Student: The target is a C-type cytochrome from Pseudomonadota: MYRAFILALGMTGLAATAQAGEADVAAGEKAYQQVCRNCHGPKAQGMSAYPKLADKEADYLTERLETYRAGERIGPNSPLMIPFAQELSDEDIVNIVGYITTAFK

The starting nanobody is: QVQLVESGGGLVQAGGSLRLSCAASGNLFSMYVMGWYRQTPGSQRELVATIEFEDDEEAGNTNYVDSVKGRFTISGDNAKNTVYLQMSSLKPEDTAVYYCNLMDYRRRDRRLYMYWGQGTQVTVSS

Predicted starting complex, target first:
């Protein structure tokens, strides 16, 4: 998670932080359908070698995506996720997890 | 757009060897992963091995499931967009339809494209 401030007044030295805010579920849906769907299914139901995500909690999904993005292997199939997770920003992770945990329960 | 053509399957005695090939045609972009999966009737398709490619020519990391480590080798010829699976010390439980897979991530679109081959039968007799 990251934070940023938006400067509300002139150029005086106020720090701006952007909140890593509430998930943007519409952006998460777009990212999911563009990147995740082909492996995990259109309803995150899993298929073949790709696990079901629809029954996972937000903290689990977030930790797994962050771990994979860092290049760390958890199990024998982690290398399938690592190269694609490394393309995700913090905002992408928040949004994708928000989509998965609200759209399929 | 992208097509995958597998070859090299067949019948072999236990302890024998086979080499599968998978040639990808079409335009591949930024980063892609090719791999082999296998499936027996009544089961889900399972991962066998993967190999990563980047924009440049060199193949990157490889990965194997435990049941094939030391017996199977995945390799790539990036100039031909082709991957190979060298299978050695084959066992009857390796009998399956083997499918080539390609996952092509286009950074420009921020979209993953995924393609499957039609499958090639490998049969290992005891």
């Amino acid at each position: 998670m990251y934070r940023a401030f938006i400067l509300a007044l002139g150029m005086t030295g106020l720090a701006a932080t952007a909140q890593a805010g509430e998930a943007d579920v519409a952006a998460g849906e777009k990212a999911y359908q563009q990147v995740c769907r082909n492996c995990h299914g259109p309803k995150a139901q899993g298929m073949s070698a790709y696990p079901k995500l629809a029954d996972k909690e937000a903290d689990y999904l977030t930790e797994r995506l962050e771990t994979y993005r860092a290049g760390e292997r958890i199990g024998p199939n982690s290398p399938l996720m690592i190269p694609f997770a490394q393309e995700l920003s913090d905002e992408d992770i928040v949004n994708i997890v928000g989509y998965i945990t609200t759209a399929f329960k | 757009q992208v097509q995958l053509v597998e070859s090299g399957g067949g019948l072999v005695q236990a302890g024998g060897s086979l080499r599968l090939s998978c040639a990808a045609s079409g335009n591949l972009f930024s980063m892609y992963v090719m791999g082999w999966y296998r499936q027996t009737p009544g089961s889900q398709r399972e991962l066998v091995a993967t190999i990563e490619f980047e924009d440049d020519e060199e193949a990157g990391n490889t990965n194997y499931v435990d049941s094939v480590k030391g017996r199977f080798t995945i390799s790539g010829d990036n100039a031909k967009n082709t991957v190979y699976l060298q299978m050695s010390s084959l066992k009857p439980e390796d009998t399956a339809v083997y499918y080539c897979n390609l996952m092509d991530y286009r950074r420009r679109d921020r979209r993953l494209y995924m393609y499957w081959g039609q499958g090639t039968q490998v049969t290992v007799s005891s």

Where do they meet?

Tutor: At a mostly helical site. Target Leu80, Pro83 and Phe84 offer a hydrophobic patch, with polar partners including Gln34, Asn38, Tyr50, Glu87 and Asp92. Numbering is sequential along each chain, not by antibody convention. All structures and outcomes here are computed, not measured.

Student: Nanobody Tyr105 rests against target Val35, Phe84 and Glu87, while Arg110 forms a salt bridge with target Asp92. What does Y105L+R110S do?

Tutor: It is predicted to be very damaging, leaving no reliable pose. Losing the ring, the charge pair or both could be responsible.

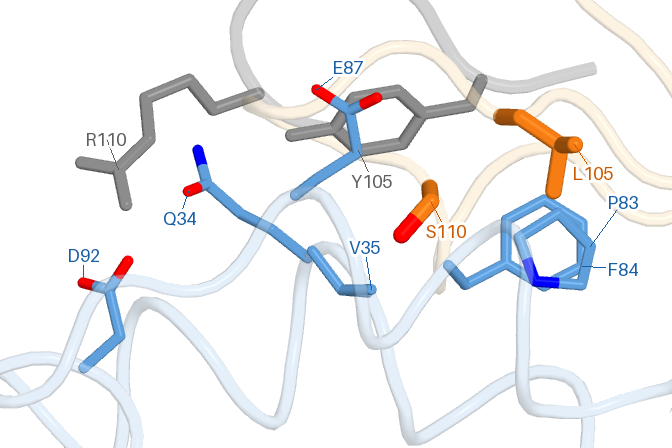
Y105L+R110S overlaid on the baseline pose near target Phe84, Glu87 and Asp92, with old side chains gray, new ones orange and target residues blue. Throughout, dashed lines are the polar contacts of just the one model drawn; a bond that most other predictions lack is treated as absent in the text.

Student: And M31Q? Met31 lies against target Pro83 and Phe84.

Tutor: It comes out behind in the prediction. Gln31 makes no lasting contact, perhaps because its amide suits those rings poorly.

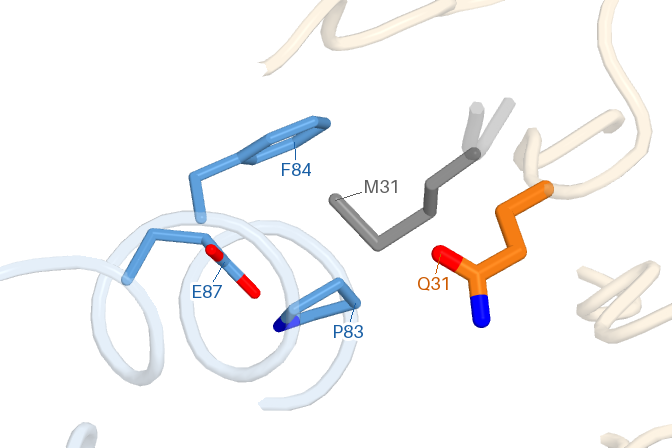
M31Q beside target Pro83, Phe84 and Glu87.

Student: What about D109Y+Y113N, where the originals just graze target Gln34 and Asn38, respectively?

Tutor: It is expected to reduce affinity. Both contacts stay marginal, so they don't explain why.

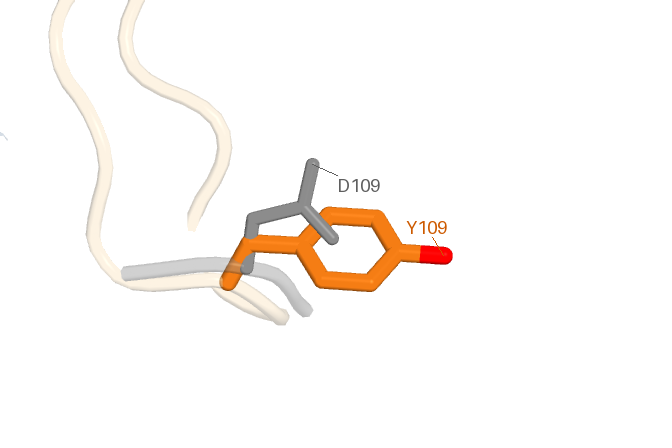
D109Y, with no target residue close enough to draw.

Student: And D109E alone, at that same fringe?

Tutor: It is predicted to be tolerated, without gain, so the baseline stands. Glu109 keeps the charge and still skims target Gln34.

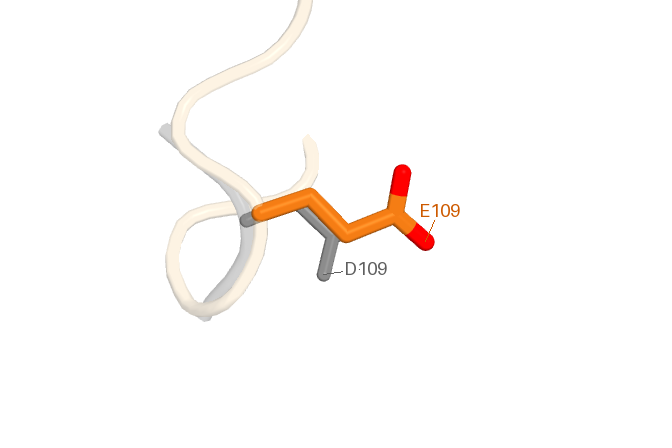
D109E, with no target residue within drawing range.

Student: Take T50I+N101H+M103F+Y113M. Thr50 meets target Leu80, Met103 meets Phe84, Tyr113 grazes Asn38, and Asn101 has no regular partner.

Tutor: This candidate falls far behind in the prediction and cannot be placed confidently. Crowding at the hydrophobic patch is possible, but no mutation is isolated.

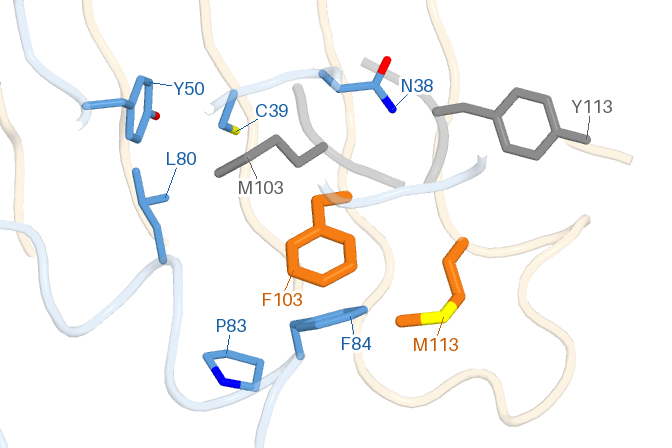
M103F+Y113M near target Asn38, Leu80 and Phe84.

Student: What of T50I+Y105S+R111K+L112R? Beyond the Thr50 and Tyr105 contacts, Arg111 touches target Gln34, while Leu112 covers target Val35 and Phe84 and hydrogen-bonds through its backbone to Gln34 and Asn38.

Tutor: Expected affinity drops sharply, and no dependable pose emerges. Stripping two hydrophobic partners from target Phe84 is a plausible cause.

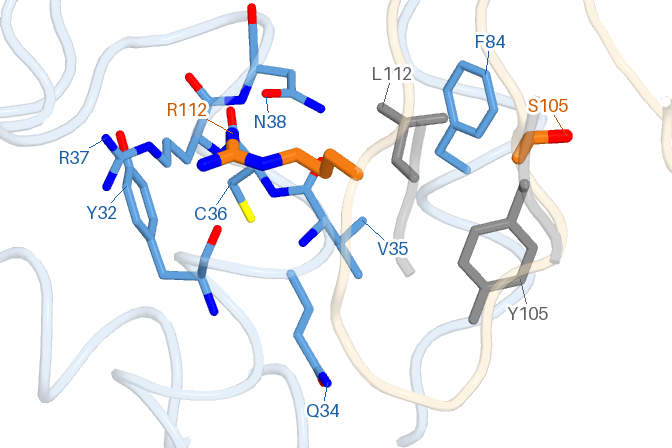
L112R+Y105S overlaid on the baseline pose near target Val35, Asn38 and Phe84.

Student: How about M103L, changing the methionine against target Phe84?

Tutor: It comes out ahead in the prediction and becomes the baseline. Leu103 keeps that contact, though nanobody Asn63 loses its hydrogen bond to the backbone of target Pro76. Leucine, being less flexible, may fit the ring at a lower ordering cost.

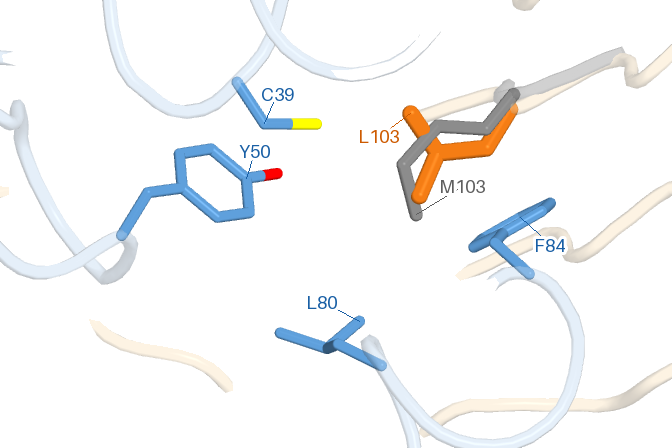
M103L beside target Tyr50, Leu80 and Phe84.

Student: And T50I+L103W+Y105F+Y113W? Leu103 and Tyr105 share target Phe84, Thr50 now only brushes target Pro79 and Leu80, and Tyr113 brushes Asn38.

Tutor: Severe damage is predicted, with no trustworthy pose. Tryptophan may be too bulky at 103, though the other mutations could contribute.

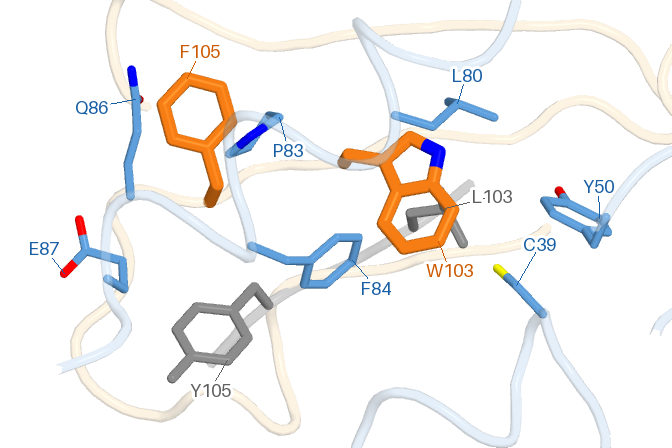
L103W+Y105F near target Leu80, Phe84 and Glu87.

Student: L103S+Y105W+R107Y+L112M changes three partners of target Phe84, plus Arg107, which salt-bridges target Glu87. What happens?

Tutor: It trails far behind in the prediction, its placement uncertain. Packing and charge pairing probably both suffer.

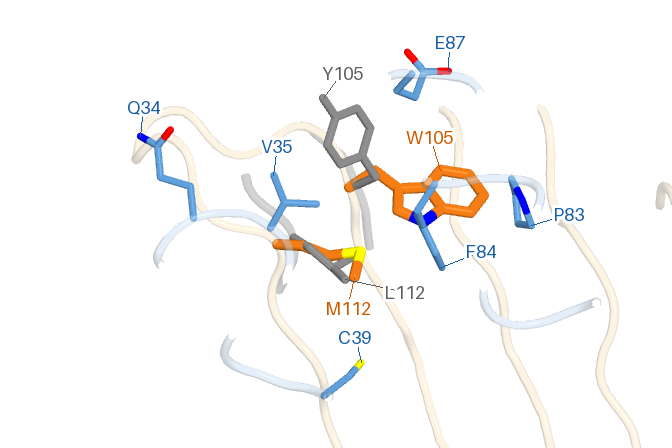
L112M+Y105W overlaid on the baseline pose near target Val35, Phe84 and Glu87.

Student: And L103A+R107L+R111K+L112P, replacing both leucines on target Phe84 and the arginines at target Glu87 and Gln34?

Tutor: It is expected to reduce affinity greatly, and no convincing pose forms. Among several possible causes, proline lacks the backbone NH that leucine can use for hydrogen bonding.

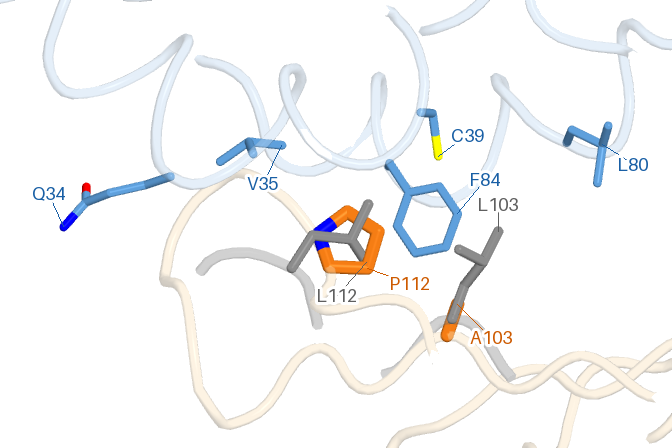
L112P+L103A overlaid on the baseline pose near target Gln34, Val35 and Phe84.

Student: Met114 sits against target Asn38 and Tyr50. How does M114N fare?

Tutor: It comes out behind in the prediction. Asn114 hydrogen-bonds to the backbone of target Asn38 and touches Cys39. Target Tyr50 gains nanobody Trp116 as a neighbor but loses the methionine and a hydrogen bond from nanobody Tyr37, possibly a poor trade.

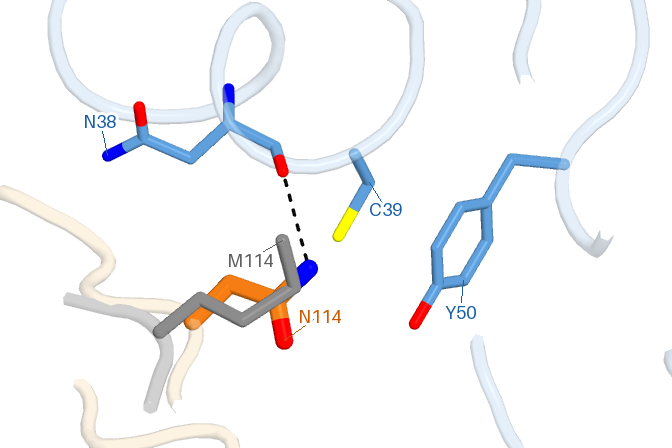
M114N beside target Asn38, Cys39 and Tyr50.

Student: What about M31K+D104S+Y113D+M114N? Met31 covers target Pro83 and Phe84, Asp104 has no stable partner, and Tyr113 and Met114 still lie by target Asn38.

Tutor: This is predicted to be advantageous, and all four enter the baseline. Lys31 keeps the packing, hydrogen-bonds to target Pro83's backbone and salt-bridges Glu87. Asp113 bonds to target Asn38, Asn114 to that residue's backbone and Tyr50, and Asp109's backbone to Gln34. These polar links may outweigh losing the Tyr37 bond and bringing nanobody Glu54 near target Glu87, but no single mutation can take credit.

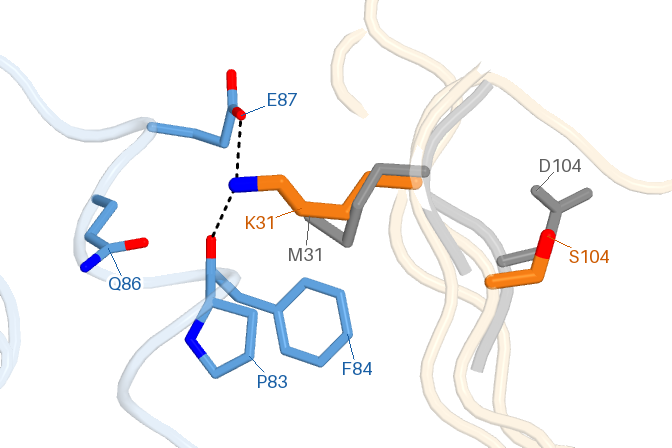
M31K+D104S near target Pro83, Phe84 and Glu87.

Student: And L103F+D113R? Leu103 now touches target Leu80 and Phe84, and Asp113 has its Asn38 bond.

Tutor: The predicted loss is large, with no settled pose. Extra bulk or the reversed charge could explain it.

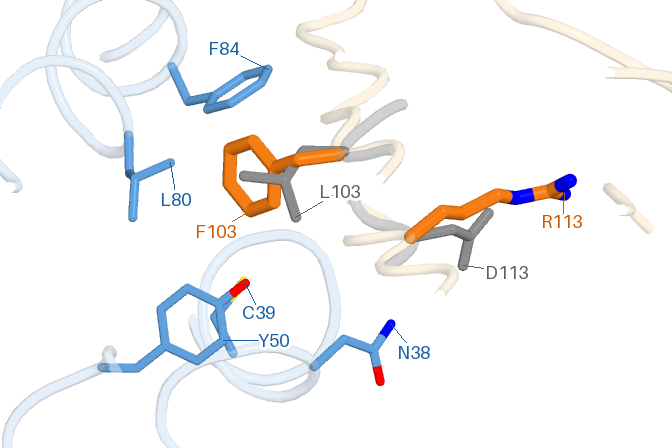
L103F+D113R overlaid on the baseline pose near target Asn38, Leu80 and Phe84.

Student: Consider V33I+R107Y+D109L+R111L. Val33 contacts target Pro83 and Phe84, Arg107 pairs with Glu87, Asp109 bonds to Gln34, and Arg111 skims Gln34 and Asn38.

Tutor: It lands far behind in the prediction, without a credible pose. Removing the salt bridge is one suspect.

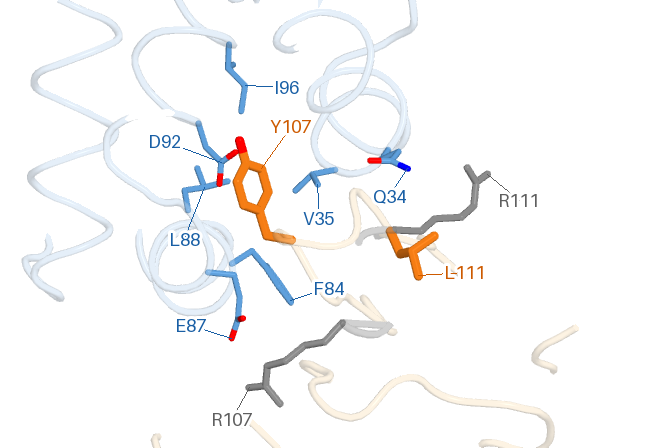
R107Y+R111L overlaid on the baseline pose near target Gln34, Glu87 and Asp92.

Student: What does L103F+D109G do at those contacts with target Leu80, Phe84 and Gln34?

Tutor: It is predicted to be highly damaging. Placement is unreliable, as in every Phe103 candidate, suggesting crowding, although glycine might also loosen the loop.

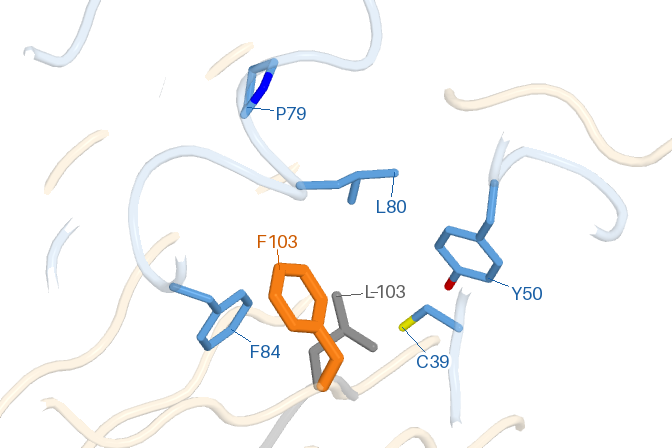
L103F overlaid on the baseline pose near target Tyr50, Leu80 and Phe84.

Student: And E52L+D109E? Glu52 leans on target Pro83, and Asp109 has its backbone bond to Gln34.

Tutor: The pair is expected to enhance affinity and joins the baseline. Leu52 stays on Pro83, Glu109 only grazes Gln34, and nanobody Glu54 no longer sits close to target Glu87. A nonpolar partner for proline and less repulsion may help; D109E alone is neutral, albeit in the starting background.

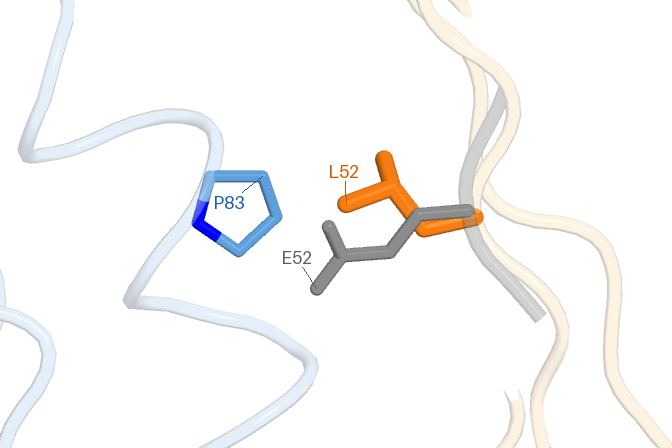
E52L beside target Pro83.

Student: How about V33I+E109T+L112I+N114S? Val33 and Leu112 meet target Phe84, Glu109 grazes Gln34, and Asn114 bonds to Asn38 and Tyr50.

Tutor: Predicted affinity falls steeply. Ile33 reaches target Leu80 and Pro83 too, Thr109 and Ile112 preserve the old contacts, and Ser114 loses both hydrogen bonds. Serine may be too short, but new bonds elsewhere and the accompanying mutations cloud that reading.

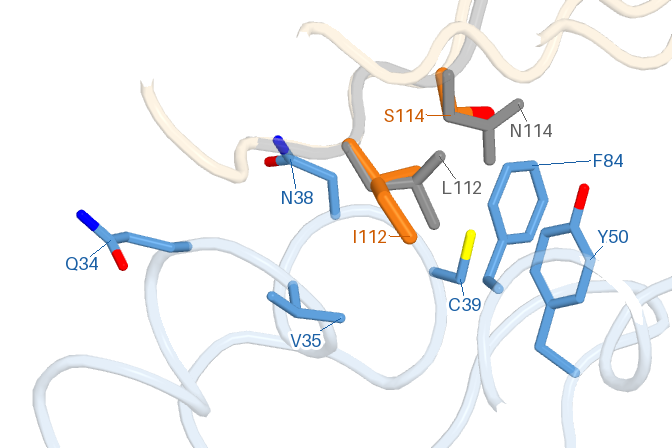
L112I+N114S near target Val35, Asn38 and Tyr50.

Student: In this baseline, Asp113 only brushes target Asn38. What about D113Y?

Tutor: It comes out far behind in the prediction. Tyr113 remains peripheral and nanobody Arg111 regains packing against target Gln34, so the contacts leave the drop unexplained.

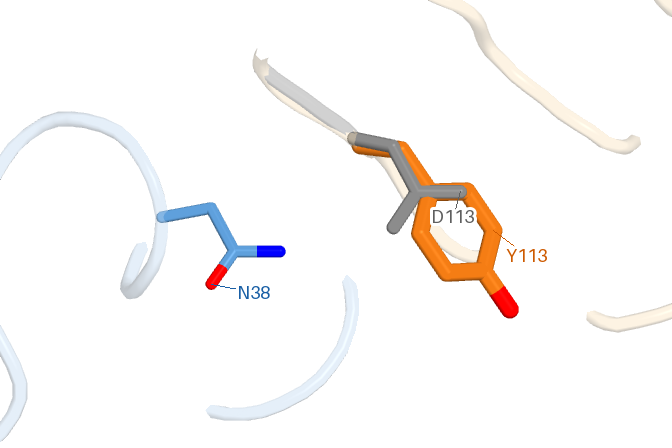
D113Y beside target Asn38.

Student: Which design is best overall?

Tutor: The one carrying M31K+E52L+M103L+D104S+D109E+Y113D+M114N, predicted to be far ahead of the start, with a confidently modelled interface: QVQLVESGGGLVQAGGSLRLSCAASGNLFSKYVMGWYRQTPGSQRELVATILFEDDEEAGNTNYVDSVKGRFTISGDNAKNTVYLQMSSLKPEDTAVYYCNLLSYRRRERRLDNYWGQGTQVTVSS

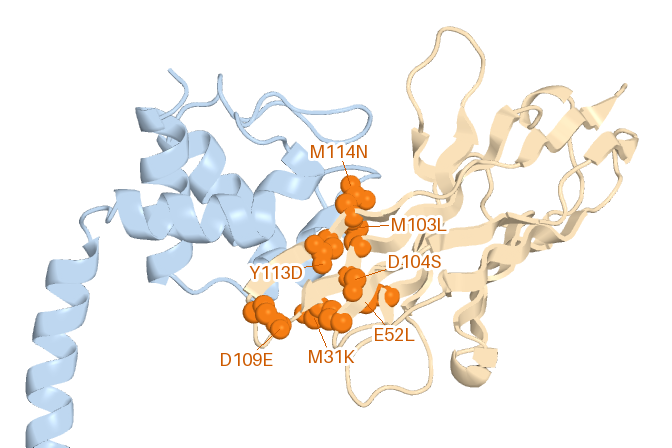
The whole final complex, target pale blue and nanobody pale orange, with side chains that differ from the start as orange spheres.

Student: So what does this target want?

Tutor: The predictions favor hydrophobic cover for target Leu80, Pro83 and Phe84, supplied by nanobody Val33, Leu47, Leu52, Leu103, Tyr105 and Leu112. Around that, they favor positive partners: Lys31 and Arg107 for target Glu87, and Arg110 for target Asp92. Hydrogen bonds run from Leu112's backbone to target Gln34 and Asn38, and from Asn114 to target Asn38 and Tyr50, though M114N alone is unfavorable.

They disfavor glutamine at 31 and restoring tyrosine at 113. On evidence from combined mutations only, they also discourage aromatic or tiny residues at 103, serine at 114, and replacing Tyr105, Leu112 or the salt-bridging arginines.